The binder covers a largely helical surface on a response regulator from Pseudomonas. Exposed leucine, isoleucine and tryptophan side chains lie there beside a row of glutamates, with a neighbouring loop and the start of another helix completing the site. The binder is a three-helix miniprotein of 67 residues.

Target sequence: MREFDAVTGVPLATEPARLKVLIAEDDELLRWIAEEVVEQLGLGVVSFECADEAITYMRANPDEVSMVVTDYIMPGELDGWEFAKQVCRKWPEVPVILTTGSAGESEGNIRFLQKPWQIGELTDLIRSAVAAIQRRQQR

Starting design: DSSKEEEIKIIMLRVLLRYANGKISEEELIEAMKEIKKEYKVDSETFKELLRQAVSFLIEIINSRNQ

Folding the sequences together gives this model.
Amino acid sequence: MREFDAVTGVPLATEPARLKVLIAEDDELLRWIAEEVVEQLGLGVVSFECADEAITYMRANPDEVSMVVTDYIMPGELDGWEFAKQVCRKWPEVPVILTTGSAGESEGNIRFLQKPWQIGELTDLIRSAVAAIQRRQQR
Amino acid sequence: DSSKEEEIKIIMLRVLLRYANGKISEEELIEAMKEIKKEYKVDSETFKELLRQAVSFLIEIINSRNQ
């Protein structure tokens, strides 16, 4: 629960913010599943059906997204790989989990997750990234 | 009707477990969920809620395994 100054209504600065995960996934069903996975881990979530909308959100809300989970192939001008690279360049502290039908090599903060079947693996990757973020924030 | 919803959630969970264990593809998962909605004639709002609950059970299973 966020504490507020009773006089001003401004949130007190000492409470750690809930981490927010951005999901980019074009399939409605898969997007819903990913949202619920993130919520069950106790994290905030925002989701989009394409990378173009996702990056627009990140530009408008530059400090709100702690982690990105994106599908590799999506409709729109940006595919998931190019989106992941832009996130790494523009928000270097934000880790990216890139879900793909084929194996890939990690690059910077981009971690590959091979589709289709690894909900447990996705959960473990998100937990690992959250733990790393929390350690940095506690320094 | 609550018995029907419980049956739907169990079937959804079984499909999700097969997907999570790599036994079916992403496309097969999507098709299976569409068939469940069609066969049981579930409206979209109820379908989404039942799916949410099934995923929640899956995550609880995964979390208990880590203990």

All structures and binding effects described here are computed, not measured. Each candidate is made from the working design, the best so far, and compared with it.

## Candidate 1

The edits are Ala20Trp/Glu26Trp/Val55Phe. Binder Ala20 rests on target Ile119, Glu26 lies against target Leu30 and forms a salt bridge with Lys115, and Val55 meets target Ile33 and Glu36.

The change is predicted to hurt binding severely and is dropped. No reliable bound arrangement emerges. Large aromatic rings at these positions may crowd the interface, although their effects cannot be separated.

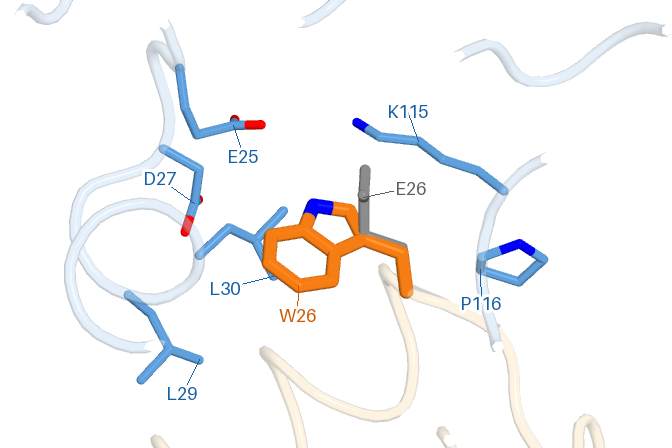
Glu26Trp laid onto the earlier design's pose near target Leu30, Lys115 and Pro116, with the old side chain gray, the new one orange and target residues blue. The close-ups each come from a single predicted structure, whose polar contacts are dashed; only those that persist from model to model count as bonds in the text.

## Candidate 2

In Asp1Ser/Tyr19Phe/Glu26Leu/Lys48Glu, binder Asp1 has no lasting target contact. Tyr19 lies against target Pro116, Trp117 and Ile119, Glu26 pairs with Lys115, and Lys48 leans on Trp32.

This variant gives a large predicted loss of affinity and is discarded. Its placement on the target is uncertain. One possible cause is Lys48Glu, which puts a negative charge near an already acidic helix.

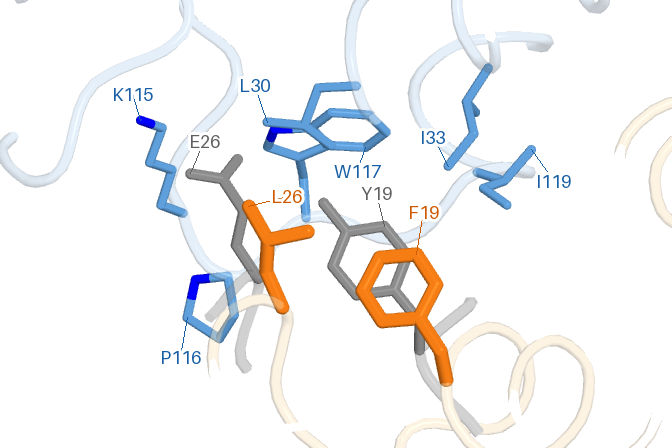
Tyr19Phe and Glu26Leu, with target Leu30, Lys115, Pro116, Trp117 and Ile119.

## Candidate 3

Lys34Arg/Arg52Lys/Ser56Ala makes conservative substitutions. Binder Lys34 has no steady partner, Arg52 forms a salt bridge with target Glu36, and Ser56 hydrogen-bonds to Gln40.

With these edits, the modelled complex seems more tightly bound, and this becomes the working design. Arg34 also lacks a steady partner. Lys52 and Ala56 still touch target Glu36 and Gln40, respectively, but without the salt bridge and hydrogen bond. The contacts do not explain the gain.

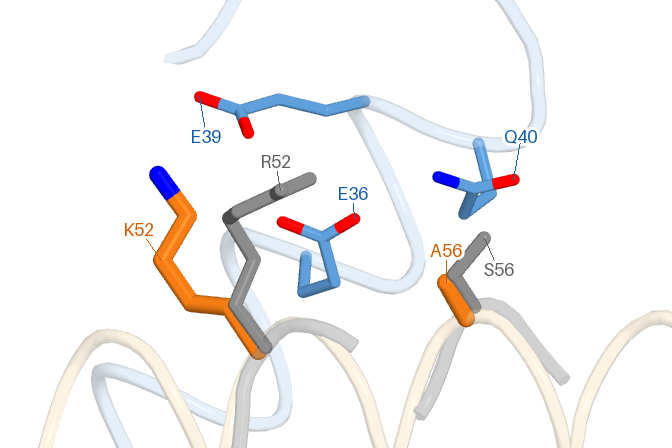
Arg52Lys and Ser56Ala, with target Glu36, Glu39 and Gln40.

## Candidate 4

Tyr19Lys/Glu26Leu/Lys48Asn replaces binder residues that touch target Ile119, Leu30 and Trp32, in that order. Glu26 also pairs with target Lys115 and lies near the like-charged Asp71.

After these edits, the binder is expected to show much lower affinity than the working design, which stays. No dependable pose is found. Lysine may be a poor substitute for a ring beside target Ile119, and asparagine may be too short to cover Trp32.

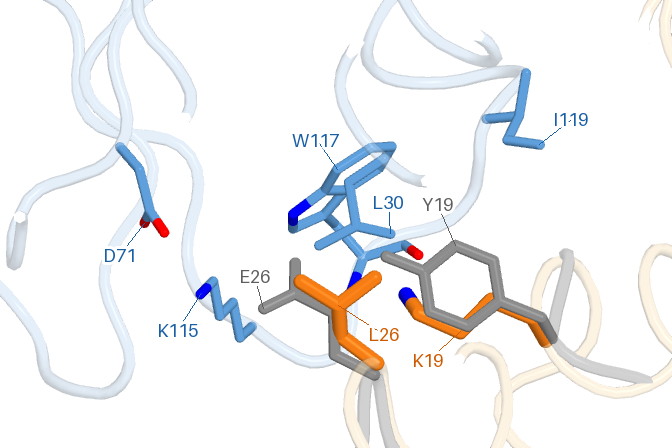
Glu26Leu and Tyr19Lys laid onto the earlier design's pose, with target Leu30, Lys115, Trp117 and Ile119.

## Candidate 5

The edits are Lys4Arg/Asn21Asp/Ile30Leu/Ile59Leu. Binder Lys4 has no regular contact, and Asn21 only grazes target Gln118. Ile30 meets target Asp27 and Leu30, and Ile59 meets Gln40.

Against the target, this makes for an essentially unchanged binder in the prediction, and it is not kept. The leucines at binder positions 30 and 59 add contact with target Leu29 and Val37, respectively. Binder Lys52 gains salt bridges to Glu36 and Glu39, while Asn63 loses a hydrogen bond to target Arg127. Both leucines preserve size and hydrophobicity, which probably explains their tolerance.

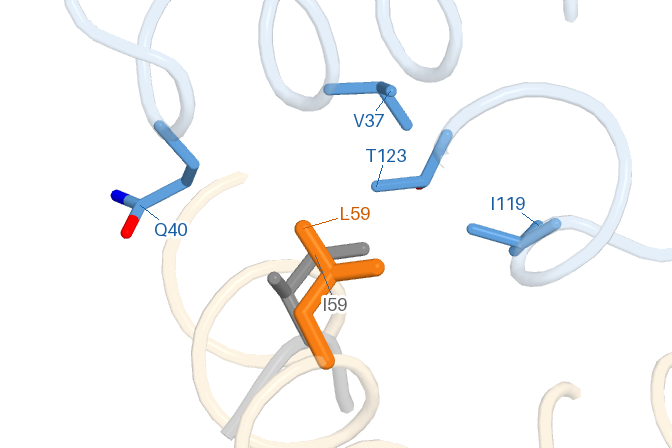
Ile59Leu, with target Val37, Gln40, Ile119 and Thr123.

## Candidate 6

In Asn21Asp/Leu29Met/Lys52Gln, binder Asn21 skims target Gln118, binder Leu29 touches the target's own Leu29, and Lys52 lies along target Glu36.

The predicted binding outlook is neutral, so the working design stands. Binder Met29 additionally reaches target Ile33, and Gln52 hydrogen-bonds to Glu35 and the backbone of Trp32. A long polar side chain can apparently stand in for the charge at position 52 in this setting.

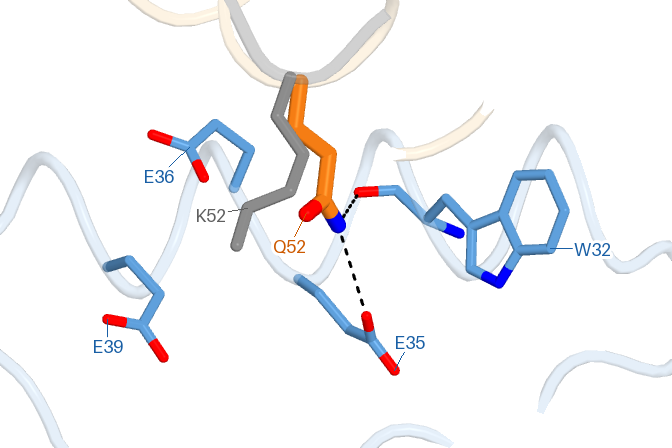
Lys52Gln, with target Trp32, Glu35, Glu36 and Glu39.

## Candidate 7

Tyr19Trp/Lys48Ile/Ala56Asn alters the binder residues resting on target Ile119, Trp32 and Gln40, respectively.

The change is predicted to hurt binding badly and is rejected. The binder finds no convincing position. Tryptophan may be too large at position 19, but this candidate also shares the removal of Lys48 with Candidates 2 and 4.

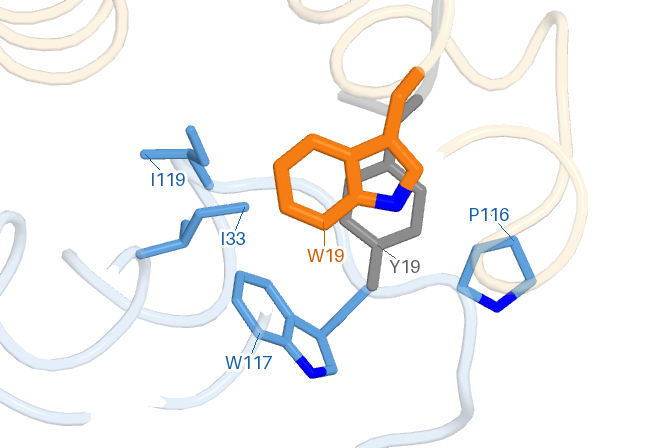
Tyr19Trp, with target Ile33, Pro116, Trp117 and Ile119.

## Candidate 8

The edits are Leu16Glu/Glu26Gln/Ile59Val/Ile62Leu. Binder Leu16 brushes target Ile33, and Glu26 contacts Leu30 and Lys115. Ile59 touches target Gln40, and Ile62 sits against Ile119 and Gly120.

This variant shows a predicted loss of affinity and is set aside. Gln26 keeps target Leu30 but loses Lys115, Val59 adds Val37, and Leu62 retains only faint contact. Glu16 brings a charge to the edge of target Ile119. Poorer nonpolar cover of that residue may contribute, outweighing the salt bridges that binder Lys52 gains with Glu36 and Glu39.

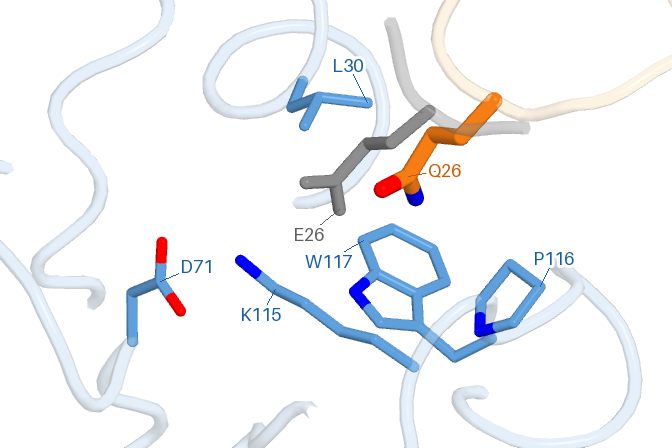
Glu26Gln, with target Leu30, Asp71 and Lys115.

## Candidate 9

Leu58His is a single edit in binder helix 3, where the leucine packs against target Ile119.

With Leu58His, the complex is predicted to be more tightly bound, and the edit is carried forward. Histidine keeps the Ile119 contact. Elsewhere, binder Tyr19 gains contact with target Pro116, the Ala20 backbone hydrogen-bonds to Gln118, and Lys52 forms a salt bridge with Glu36. The gain belongs to this edit, perhaps because the flat, partly polar ring lets helix 1 settle better against the target loop.

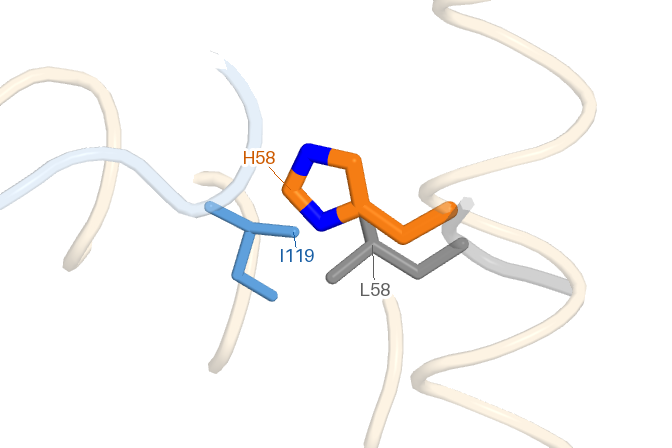
Leu58His, with target Ile119.

## Candidate 10

In Ala20Thr/Arg34Glu/Lys48Ile/Leu51Tyr, binder Ala20 has a backbone hydrogen bond to target Gln118, and Arg34 now pairs with Asp27. Lys48 lies on target Trp32, and Leu51 sits among target Leu29, Trp32 and Ile33.

After these edits, the binder is expected to lose much of its affinity, and none is retained. There is no trustworthy pose to inspect. Glu34 could repel target Asp27, and Tyr51 could push a hydroxyl into a nonpolar patch.

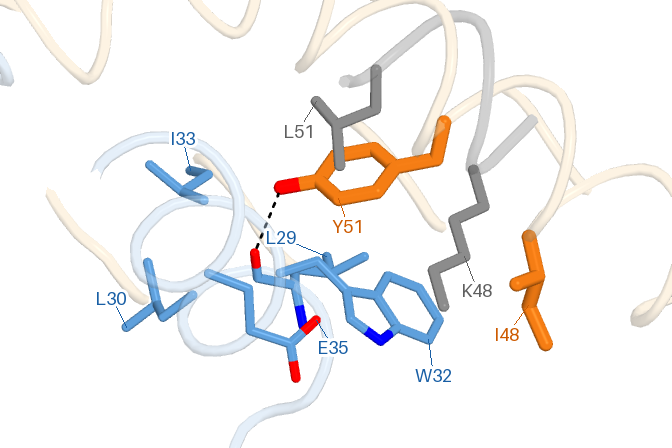
Leu51Tyr and Lys48Ile, with target Leu29, Trp32, Ile33 and Glu35.

## Candidate 11

Ala20Ser/Leu51Asn/Lys52Gln changes binder Ala20 beside target Gln118, Leu51 on the Leu29, Trp32 and Ile33 patch, and Lys52, which bridges to Glu36 and Glu39.

These edits make for a far worse predicted binder, and the working design is unchanged. The complex is not reliably modelled. Since Gln52 is tolerated in Candidate 6, likelier causes are the polar asparagine on a hydrophobic patch or the altered position 20.

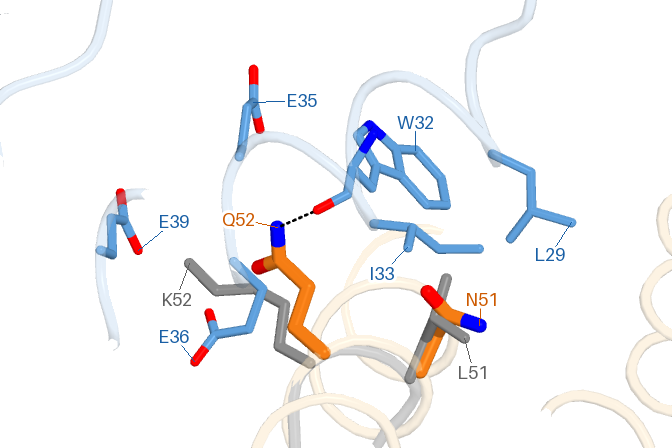
Lys52Gln and Leu51Asn, with target Leu29, Trp32, Ile33, Glu36 and Glu39.

## Candidate 12

The edits are Glu26Arg/Leu29Ala/Leu51Phe/Lys52Arg. Binder Glu26 pairs with target Lys115, and binder Leu29 and Leu51 both touch target Leu29, with Leu51 also meeting Trp32 and Ile33. Lys52 engages target Glu36 and Glu39.

The predicted binding outlook is strongly negative, and the candidate is dropped. No clear binding mode appears. Arg26 may repel target Lys115, and alanine at binder position 29 removes nonpolar bulk, but no edit is isolated.

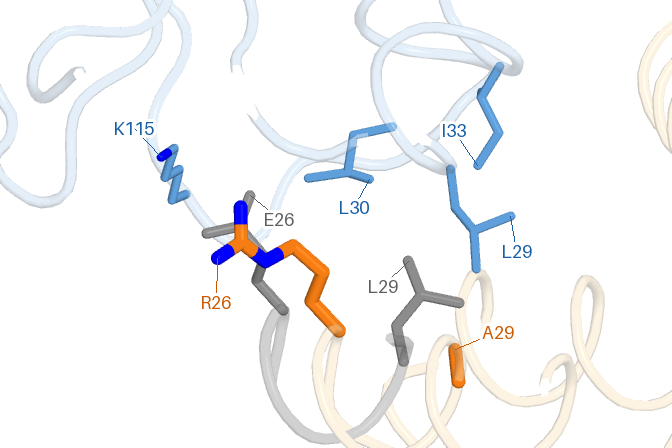
Glu26Arg and Leu29Ala, with target Leu29, Leu30, Ile33 and Lys115.

## Candidate 13

In Glu26Leu/Ile62Met, binder Glu26 lies on target Leu30 while pairing with Lys115, and Ile62 touches target Ile119.

The change is predicted to help binding, and both edits enter the working design. Leu26 gives up the salt bridge and sits against target Leu30 and Pro116, while Met62 keeps Ile119. Binder Tyr19 shifts from target Pro116 to Gln118, Ile30 shifts from Asp27 to Leu29, Lys48 pairs with Glu35, and Ala20 loses its hydrogen bond.

Leucine plausibly suits these nonpolar neighbours, although Met62 may share the credit. Its presence in Candidates 2 and 4 suggests that those losses arise from the accompanying edits or the earlier background.

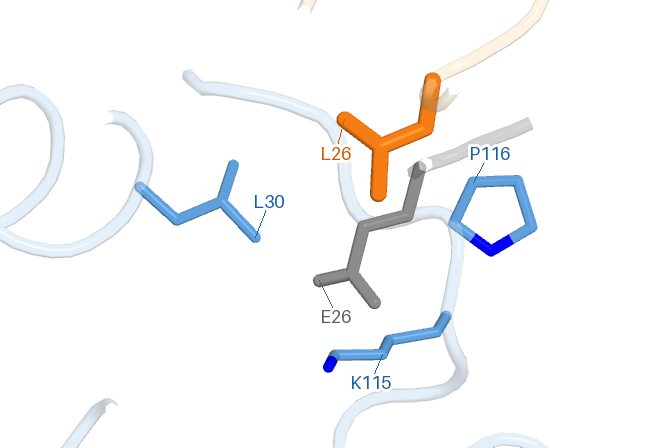
Glu26Leu, with target Leu30, Lys115 and Pro116.

## Candidate 14

The edits are Lys4Glu/Tyr19Phe/Ile30Leu. Binder Lys4 has no stable partner, Tyr19 hydrogen-bonds to the backbone of target Trp117 and contacts Gln118, and Ile30 covers target Leu29 and Leu30.

This variant gives roughly equal predicted affinity and is not adopted. Phe19, lacking the hydroxyl, loses the Trp117 bond but keeps its packing and backbone hydrogen bond with Gln118. The new leucine preserves the isoleucine's contacts, while binder Met33 loses target Leu29. The contacts do not show what offsets these losses.

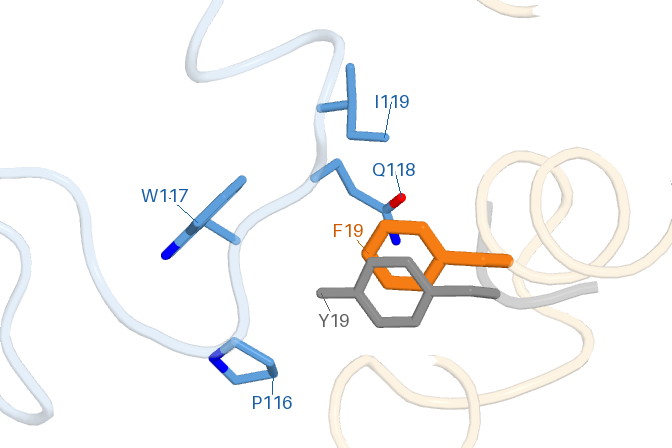
Tyr19Phe, with target Pro116, Trp117, Gln118 and Ile119.

## Candidate 15

In Glu27Asn/Leu29Met/Met33Ile/Leu51Phe, binder Glu27 and Leu29 currently make no consistent target contact. Met33 touches target Leu29, and Leu51 touches Trp32.

With these edits, the computed complex seems more tightly bound, and the whole set is carried forward. Phe51 spans target Leu29, Trp32 and Ile33. Binder Ile33 keeps target Leu29, Met29 grazes target Ile33, and Asn27 remains uninvolved. Binder Lys52 gains contact with Trp32 and Ile59 with Glu36, while Lys48 loses its salt bridge.

The phenyl ring may fill the hydrophobic patch better. Phe51 also appears in the much poorer Candidate 12, however, so any benefit probably depends on its neighbours.

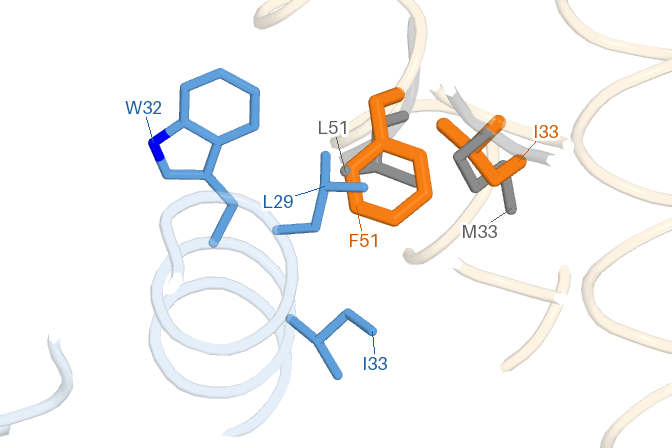
Leu51Phe and Met33Ile, with target Leu29, Trp32 and Ile33.

## Candidate 16

The edits are Ala20Val/Ile33Leu/Lys52Arg/Ala56Lys. Binder Ala20 lightly meets target Gln118, and binder Ile33 touches target Leu29. Lys52 lies on Trp32 and bridges to Glu35, Glu36 and Glu39, while Ala56 rests on Glu36.

After these edits, predicted affinity falls far below that of the working design, which is kept. No credible pose results. Arginine already occupies position 52 in the starting design, so crowding by Val20 or Lys56 seems more likely.

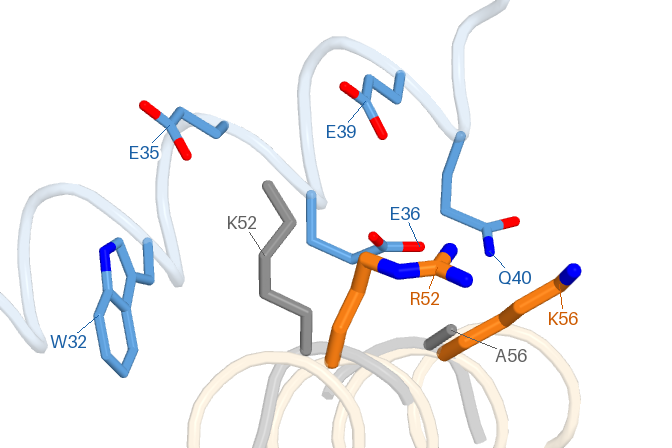
Lys52Arg and Ala56Lys, with target Trp32, Glu35, Glu36, Glu39 and Gln40.

## Candidate 17

Tyr19Phe alone removes the hydroxyl from a binder residue that hydrogen-bonds to the target Trp117 backbone and lies against Gln118.

Against the target, Tyr19Phe makes for a worse predicted binder and is not kept. The ring stays on Gln118, but the hydrogen bond disappears, which probably accounts for the loss. In Candidate 14, the other edits or the different background may mask this cost.

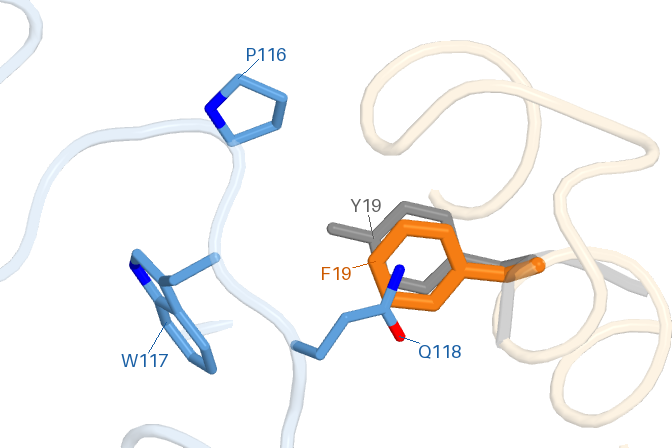
Tyr19Phe, with target Pro116, Trp117 and Gln118.

## The resulting design

Candidate 15 is the best overall, with a confidently modelled interface and much stronger predicted binding than the start. It carries Glu26Leu/Glu27Asn/Leu29Met/Met33Ile/Lys34Arg/Leu51Phe/Arg52Lys/Ser56Ala/Leu58His/Ile62Met.

Final design: DSSKEEEIKIIMLRVLLRYANGKISLNEMIEAIREIKKEYKVDSETFKELFKQAVAFHIEIMNSRNQ

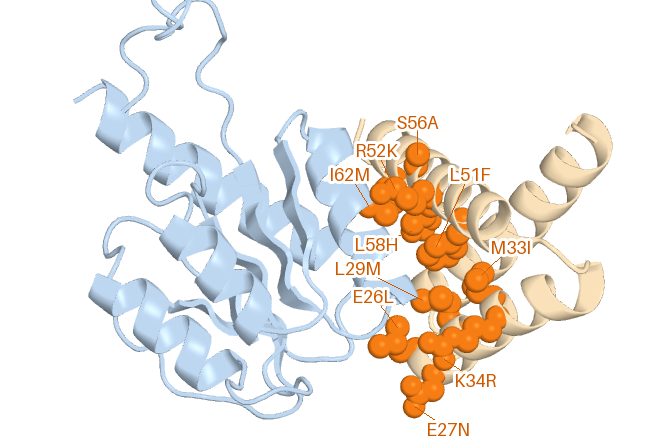
The whole final complex, with the target pale blue, the binder pale orange and side chains that differ from the start as orange spheres.

## What the target favors

The predictions favor nonpolar cover of target Leu29, Leu30, Trp32 and Ile33, supplied by binder Leu26, Ile30, Ile33, Phe47, Phe51 and Val55. Around target Ile119, they favor binder His58 alongside hydrophobic residues at 59 and 62. Tyrosine is preferred at binder position 19, where it can bond to the target Trp117 backbone. Only His58 and Tyr19 are supported by single edits.

The target's acidic residues suit long, basic partners: binder Arg34 for Asp27, and Lys52 for Glu35, Glu36 and Glu39, although glutamine can serve at 52. Binder position 56 appears to suit a small side chain.

The predictions argue against enlarging binder Ala20 or replacing Lys48 beside target Trp32, since every candidate doing either loses heavily, though always with other edits present. Polar groups at binder position 51 and charges likely to repel nearby target residues also appear best avoided.